# A helical minibinder against the DNA polymerase III chi subunit

The binder covers a patch of the DNA polymerase III chi subunit from Aquisalimonas that runs from a helix, through a loop, onto a strand and the loop beyond. Aromatic side chains lie there among charged ones, and the 64-residue minibinder meets them with two helices. All structures and outcomes described here are model predictions, not experimental results.

Target sequence: MVQVDFHILDSDDARARLVYACRLTDKARERGHRVFLRVDDDGTAQTLDELLWTFRDRSFIPHAIDGPGAPDEPVLIGTGDAPSHGTGDLLVNLAGKPVAEPKAFQRIVEIGDNDPDVRRSARQRFRWYRDQGIEPEHRKVGQT

Starting binder: MRLTPEEKAERLAEIQAQMEAIKAEYRRRRAAGGAGTPEFRAYEEEVNEAMEVLLEAKWEVEAS

The target's helix contributes D49, E50, W53 and T54, followed by R56, F60 and P62 in the loop, H63 and A64 in the strand, and then P71 and E73. Each design is made from the running best, initially the starting binder, and compared with it.

## Along the target helix

The first design carries E52L in binder helix 2, where the glutamate rests against target T54. The predicted consequence for complex formation is little or no difference, and the running best stays. Leucine rests on T54 too, while binder N48 gains a hydrogen bond to the T54 backbone and loses touch with target F60. The charge at position 52 appears dispensable.

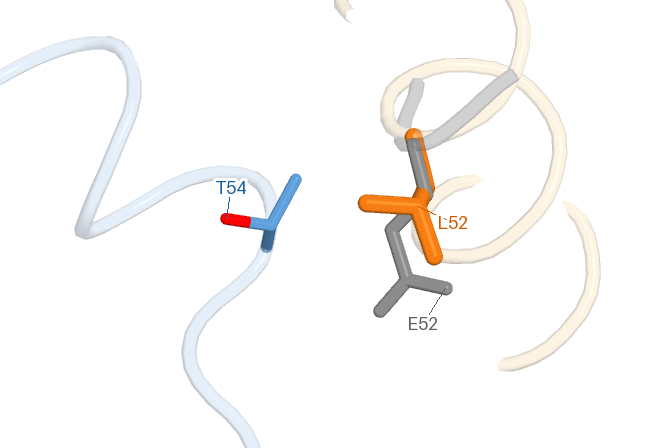
E52L beside target T54, with the old side chain in gray, the new one in orange and target residues in blue. Only one of the repeated predictions is pictured each time, with dashes for its possible hydrogen bonds; the discussion ignores those that don't recur across predictions.

L55P replaces a helix 2 leucine that lies against target E50. This lowers predicted affinity sharply, and the binder has no reliable placement. Proline lacks a backbone amide hydrogen, so it probably distorts the helix.

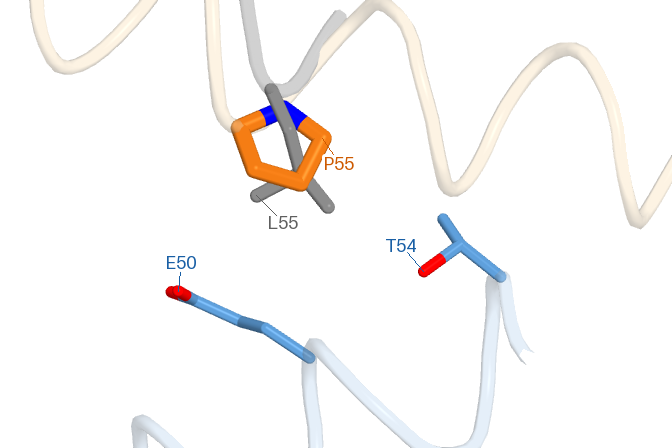
L55P laid onto the earlier design's pose, near target E50 and T54.

The next design pairs K23R with E52D. The helix 1 lysine forms a salt bridge with target D49 and leans on W53, while the glutamate touches T54. Predicted affinity goes far down, with no dependable binding mode. Both replacements keep their charge, which suggests that side-chain shape or reach matters, though either could be responsible.

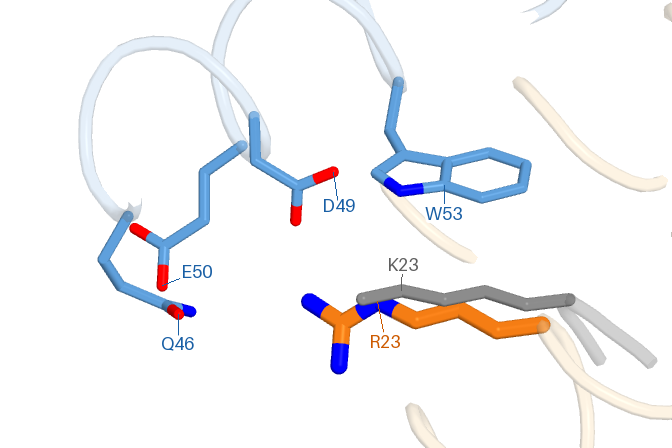
K23R with target Q46, D49, E50 and W53.

R30E and L55F come together. In helix 1, R30 touches target P62 and pairs with E73, but sits near the like charge of target R29; L55 contacts E50. The modelled interaction roughly matches that of the running best, and neither replacement is kept. E30 makes no lasting contact, whereas F55 spreads over target R15, T47, E50, L51 and T54. Target R56 also switches its salt bridge from binder E45 to binder E49. The added packing may offset the lost arginine contacts.

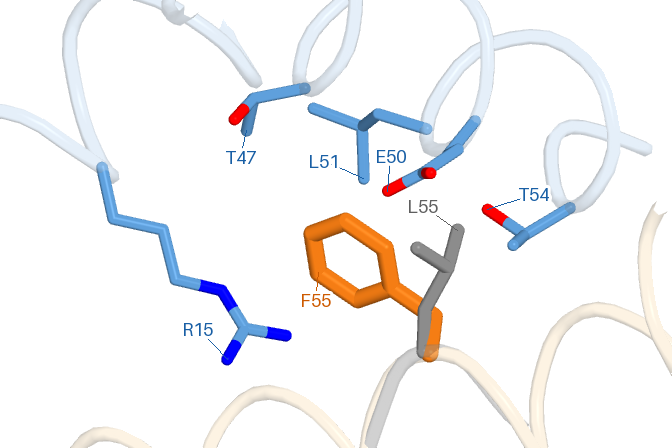
L55F among target R15, T47, E50, L51 and T54, with the old binder laid onto the new pose.

## Around W53

Y26V and N48D involve both binder helices. Y26 lies against target W53 and F60, and N48 hydrogen-bonds to the W53 backbone while touching R56 and F60. The predicted verdict is a severely impaired binder, whose position is uncertain. Valine offers far less surface than the tyrosine ring, and aspartate cannot donate a hydrogen bond as asparagine does. Either change could account for the loss.

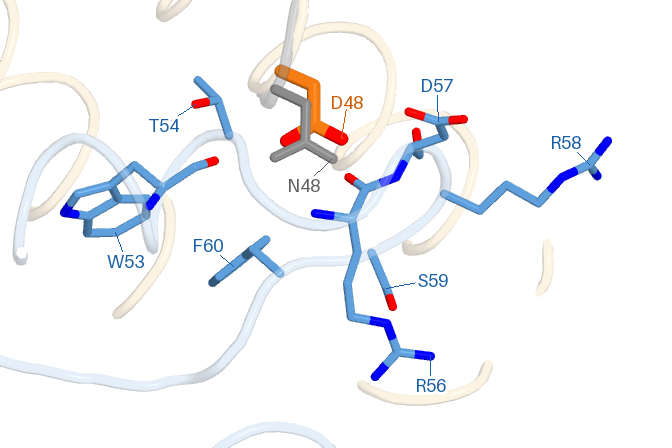
N48D beside the target stretch from W53 to F60.

K23V alters only the lysine that bridges to target D49 and touches W53. Modelling suggests that the binder loses affinity. Valine still meets W53, but the salt bridge is gone and binder V47 slips off W53. A short, neutral side chain seems to do only part of the lysine's job.

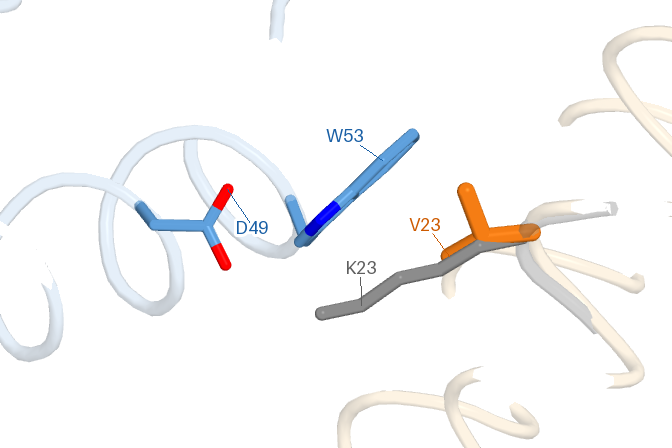
K23V with target D49 and W53.

K23M puts a long, uncharged chain in place of the same lysine, beside target D49 and W53. The consequence for complex formation is a large predicted loss, and no trustworthy pose emerges. The missing charge is again a plausible cause, although the contacts do not explain why methionine fares worse than valine.

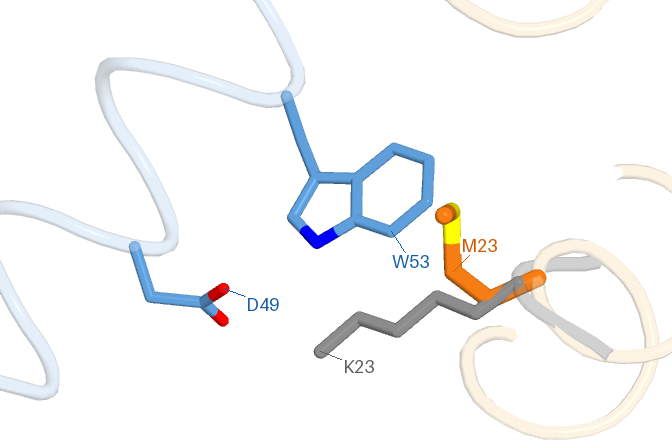
K23M laid onto the earlier design's pose, beside target D49 and W53.

## The strand and its flanking loops

R27K replaces a helix 1 arginine that hydrogen-bonds to the backbone of target H63 and touches P71. It lowers the computed affinity. Lysine holds no steady contact and binder V47 leaves target F60, although binder M19, L55 and W59 pick up contacts elsewhere. This site may suit a broad, flat group like arginine's guanidinium, with positive charge alone being insufficient.

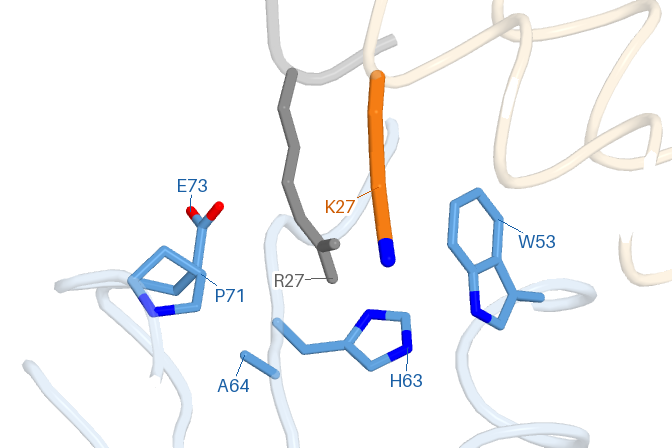
R27K with target W53, H63, A64, P71 and E73.

E44W changes a helix 2 glutamate that sits against target F60. Predicted affinity drops steeply, and the model cannot place the binder with confidence. An aromatic neighbor evidently does not guarantee a home for tryptophan. The glutamate may supply something its simple packing contact does not reveal.

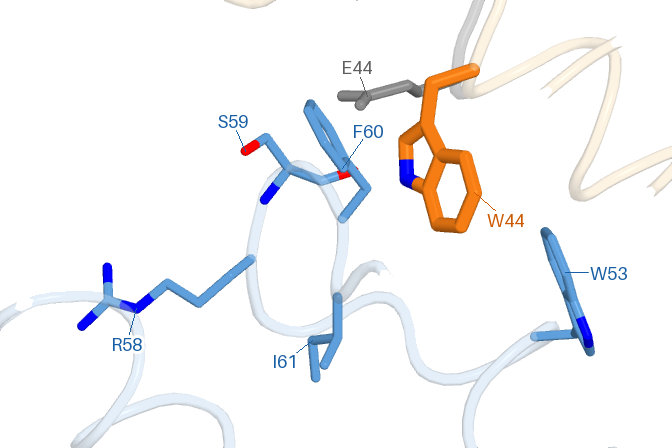
E44W near target W53, R58, S59, F60 and I61.

R27F returns to the arginine that contacts the target's H63 backbone and P71. Carrying it, the binder forms a predicted interaction far stronger than that of the running best, and takes over that role. The phenylalanine gives up the hydrogen bond but nestles against target W53, A64, P71 and E73. Binder N48 also engages T54, while E45 loses its salt bridge to target R56. The ring probably fills a largely nonpolar hollow, which would also explain why slender, charged lysine does poorly here.

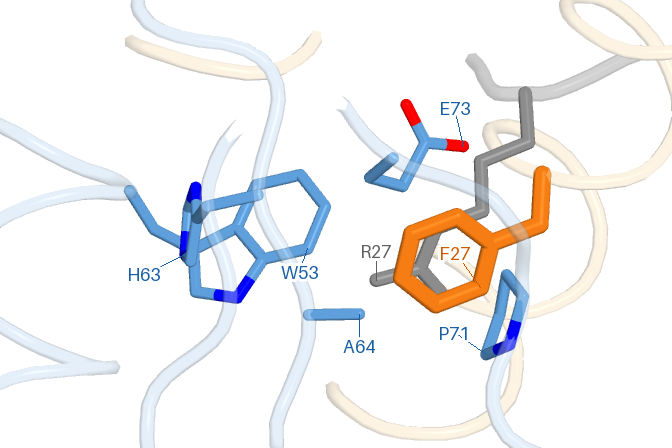
R27F with target W53, H63, A64, P71 and E73.

## The acidic side: D49 and E50

With F27 now in place, K23D reverses the charge of the lysine that contacts target D49 and W53. The verdict is a binder predicted to be greatly impaired, with no settled pose. Aspartate would face a like charge in D49, so repulsion probably compounds the loss of the salt bridge.

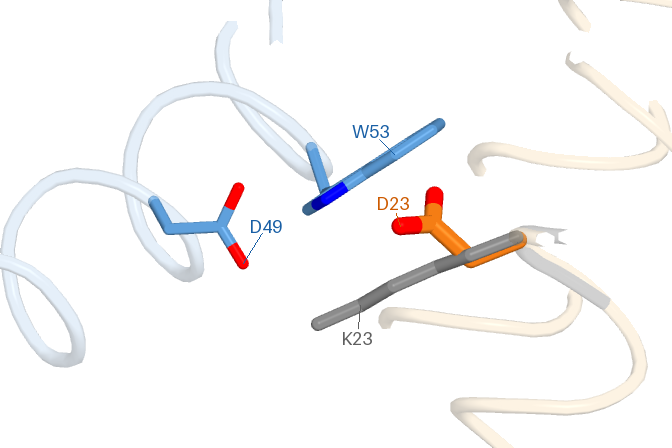
K23D laid onto the earlier design's pose, next to target D49 and W53.

The next design combines M19Y and N48T. M19, in helix 1, has no consistent target contact. N48 by now hydrogen-bonds to target R56 and to the backbone of W53 and T54, and lies against T54 and R56. Modelling suggests that the binder gains affinity, and this design becomes the running best. Y19 hydrogen-bonds to target D49 and the E50 backbone, and lays its ring against E50 and W53. T48 keeps only the packing against R56, while binder F27 adds a contact with target H63. The tyrosine's new contacts may outweigh the lost asparagine bonds, but neither replacement is tested alone.

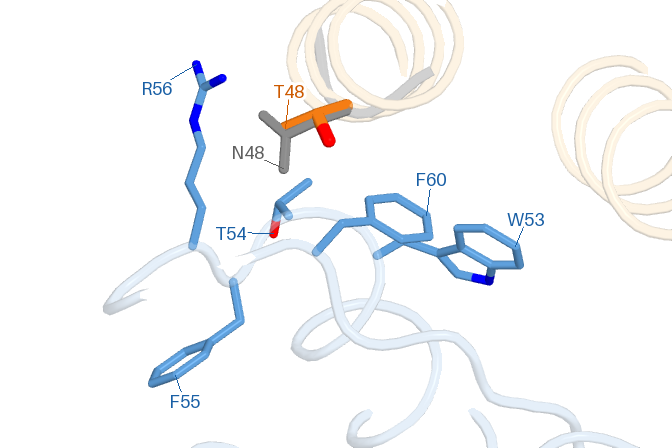
N48T with target W53, T54, F55, R56 and F60.

On this new background come Q16Y and L55H. Q16, in helix 1, only grazes target Q46, and L55 rests on E50. The predicted effect on complex formation is a large loss. Y16 merely brushes target Q46 and E50, and H55 has left E50 for a glancing contact with R15. Losing nonpolar packing at position 55 may be the cause, though the tyrosine could contribute as well.

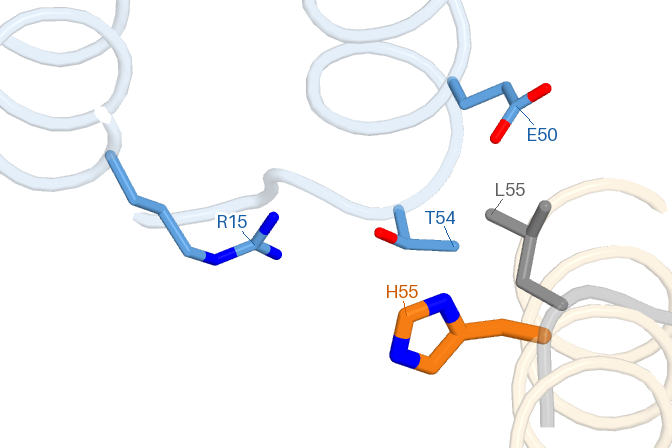
L55H with target R15, E50 and T54.

## The F60 loop

Y26I and E44K replace the tyrosine lying on target W53 and F60 and the glutamate beside F60. Together they cut predicted affinity heavily and leave the binding mode unresolved. Isoleucine, like valine earlier, removes the ring, while lysine reverses the charge at position 44. Their effects cannot be separated.

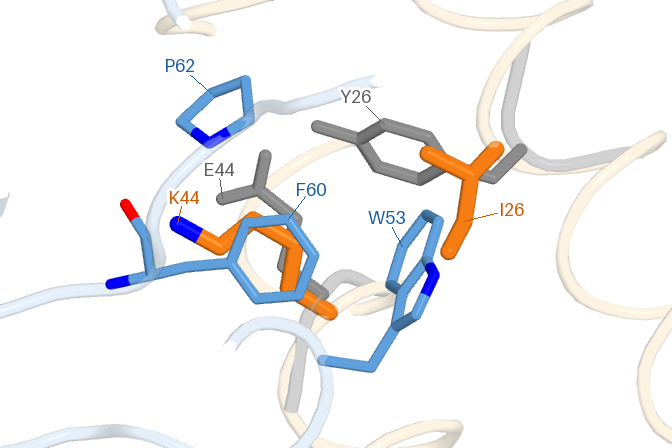
Y26I and E44K laid onto the earlier design's pose, with target W53, F60 and P62.

E44Q swaps the glutamate against target F60 for its neutral counterpart. Predicted affinity falls a long way, and no convincing complex forms in the model. Since the size hardly changes, the negative charge probably matters, as it may have for tryptophan and lysine too. The contacts show no target partner for that charge, so its role remains unexplained.

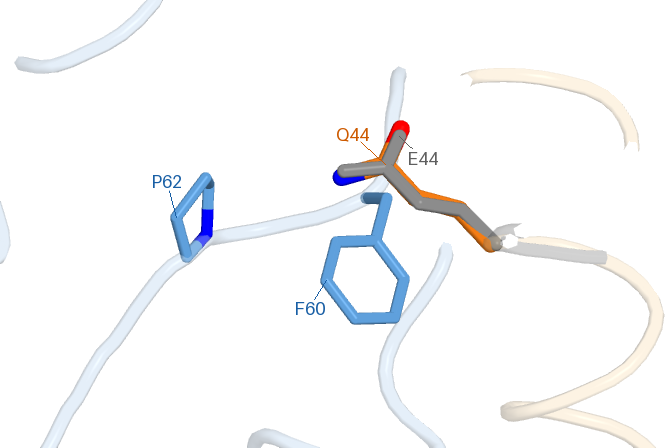
E44Q laid onto the earlier design's pose, near target F60 and P62.

K23R and E44M change the lysine on target D49 and W53 and the glutamate on F60. The modelled interaction is much weaker than that of the running best, and the pose is unreliable. This fits the other results at position 44. Arginine at 23 again has a companion replacement, so its own effect is unknown.

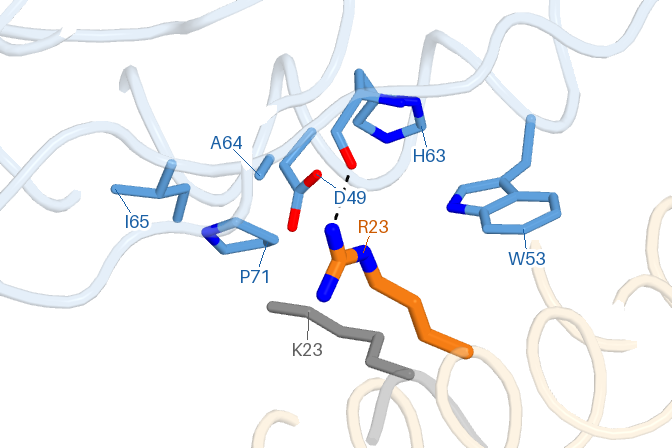
K23R with target D49, W53, H63, A64, I65 and P71.

## The interface as a whole

The best design overall carries M19Y, R27F and N48T. It is predicted to bind far better than the starting binder, with a confidently modelled interface.

Final binder: MRLTPEEKAERLAEIQAQYEAIKAEYFRRRAAGGAGTPEFRAYEEEVTEAMEVLLEAKWEVEAS

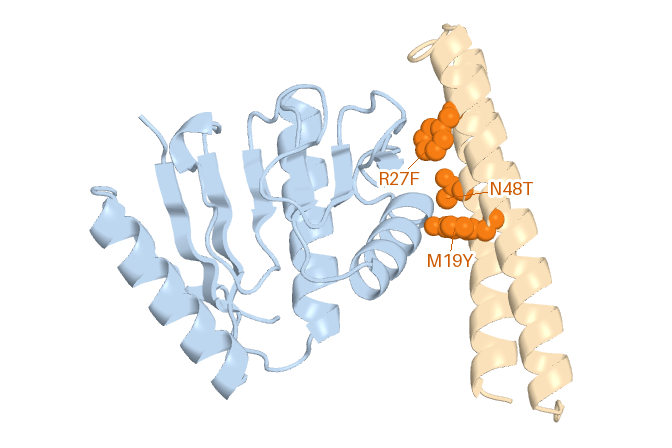
The whole final complex, with the target in pale blue, the binder in pale orange and side chains that differ from the start as orange spheres.

The predictions favor a binder that surrounds target W53, here with Y19, K23, Y26, F27, V47 and M51. The clearest gain comes from phenylalanine at binder position 27, between target W53, the strand and P71. Tyrosine at 19, reaching target D49 and E50, is favored in combination with threonine at 48.

They also favor keeping lysine at 23 to pair with target D49, and glutamate at 44 beside F60. The ring at 26 and a nonpolar side chain at 55 look worth preserving, though that evidence comes mostly from paired replacements. Around the rim, binder R30 pairs with target E73, binder E45 and E52 with target R56, and binder K58 with target E50. Some of these charges appear negotiable, since position 52 accepts leucine.

The models argue against neutral or acidic residues at 23, lysine at 27, loss of the glutamate at 44 and proline within helix 2. Even a conservative replacement can carry a large predicted cost on this surface.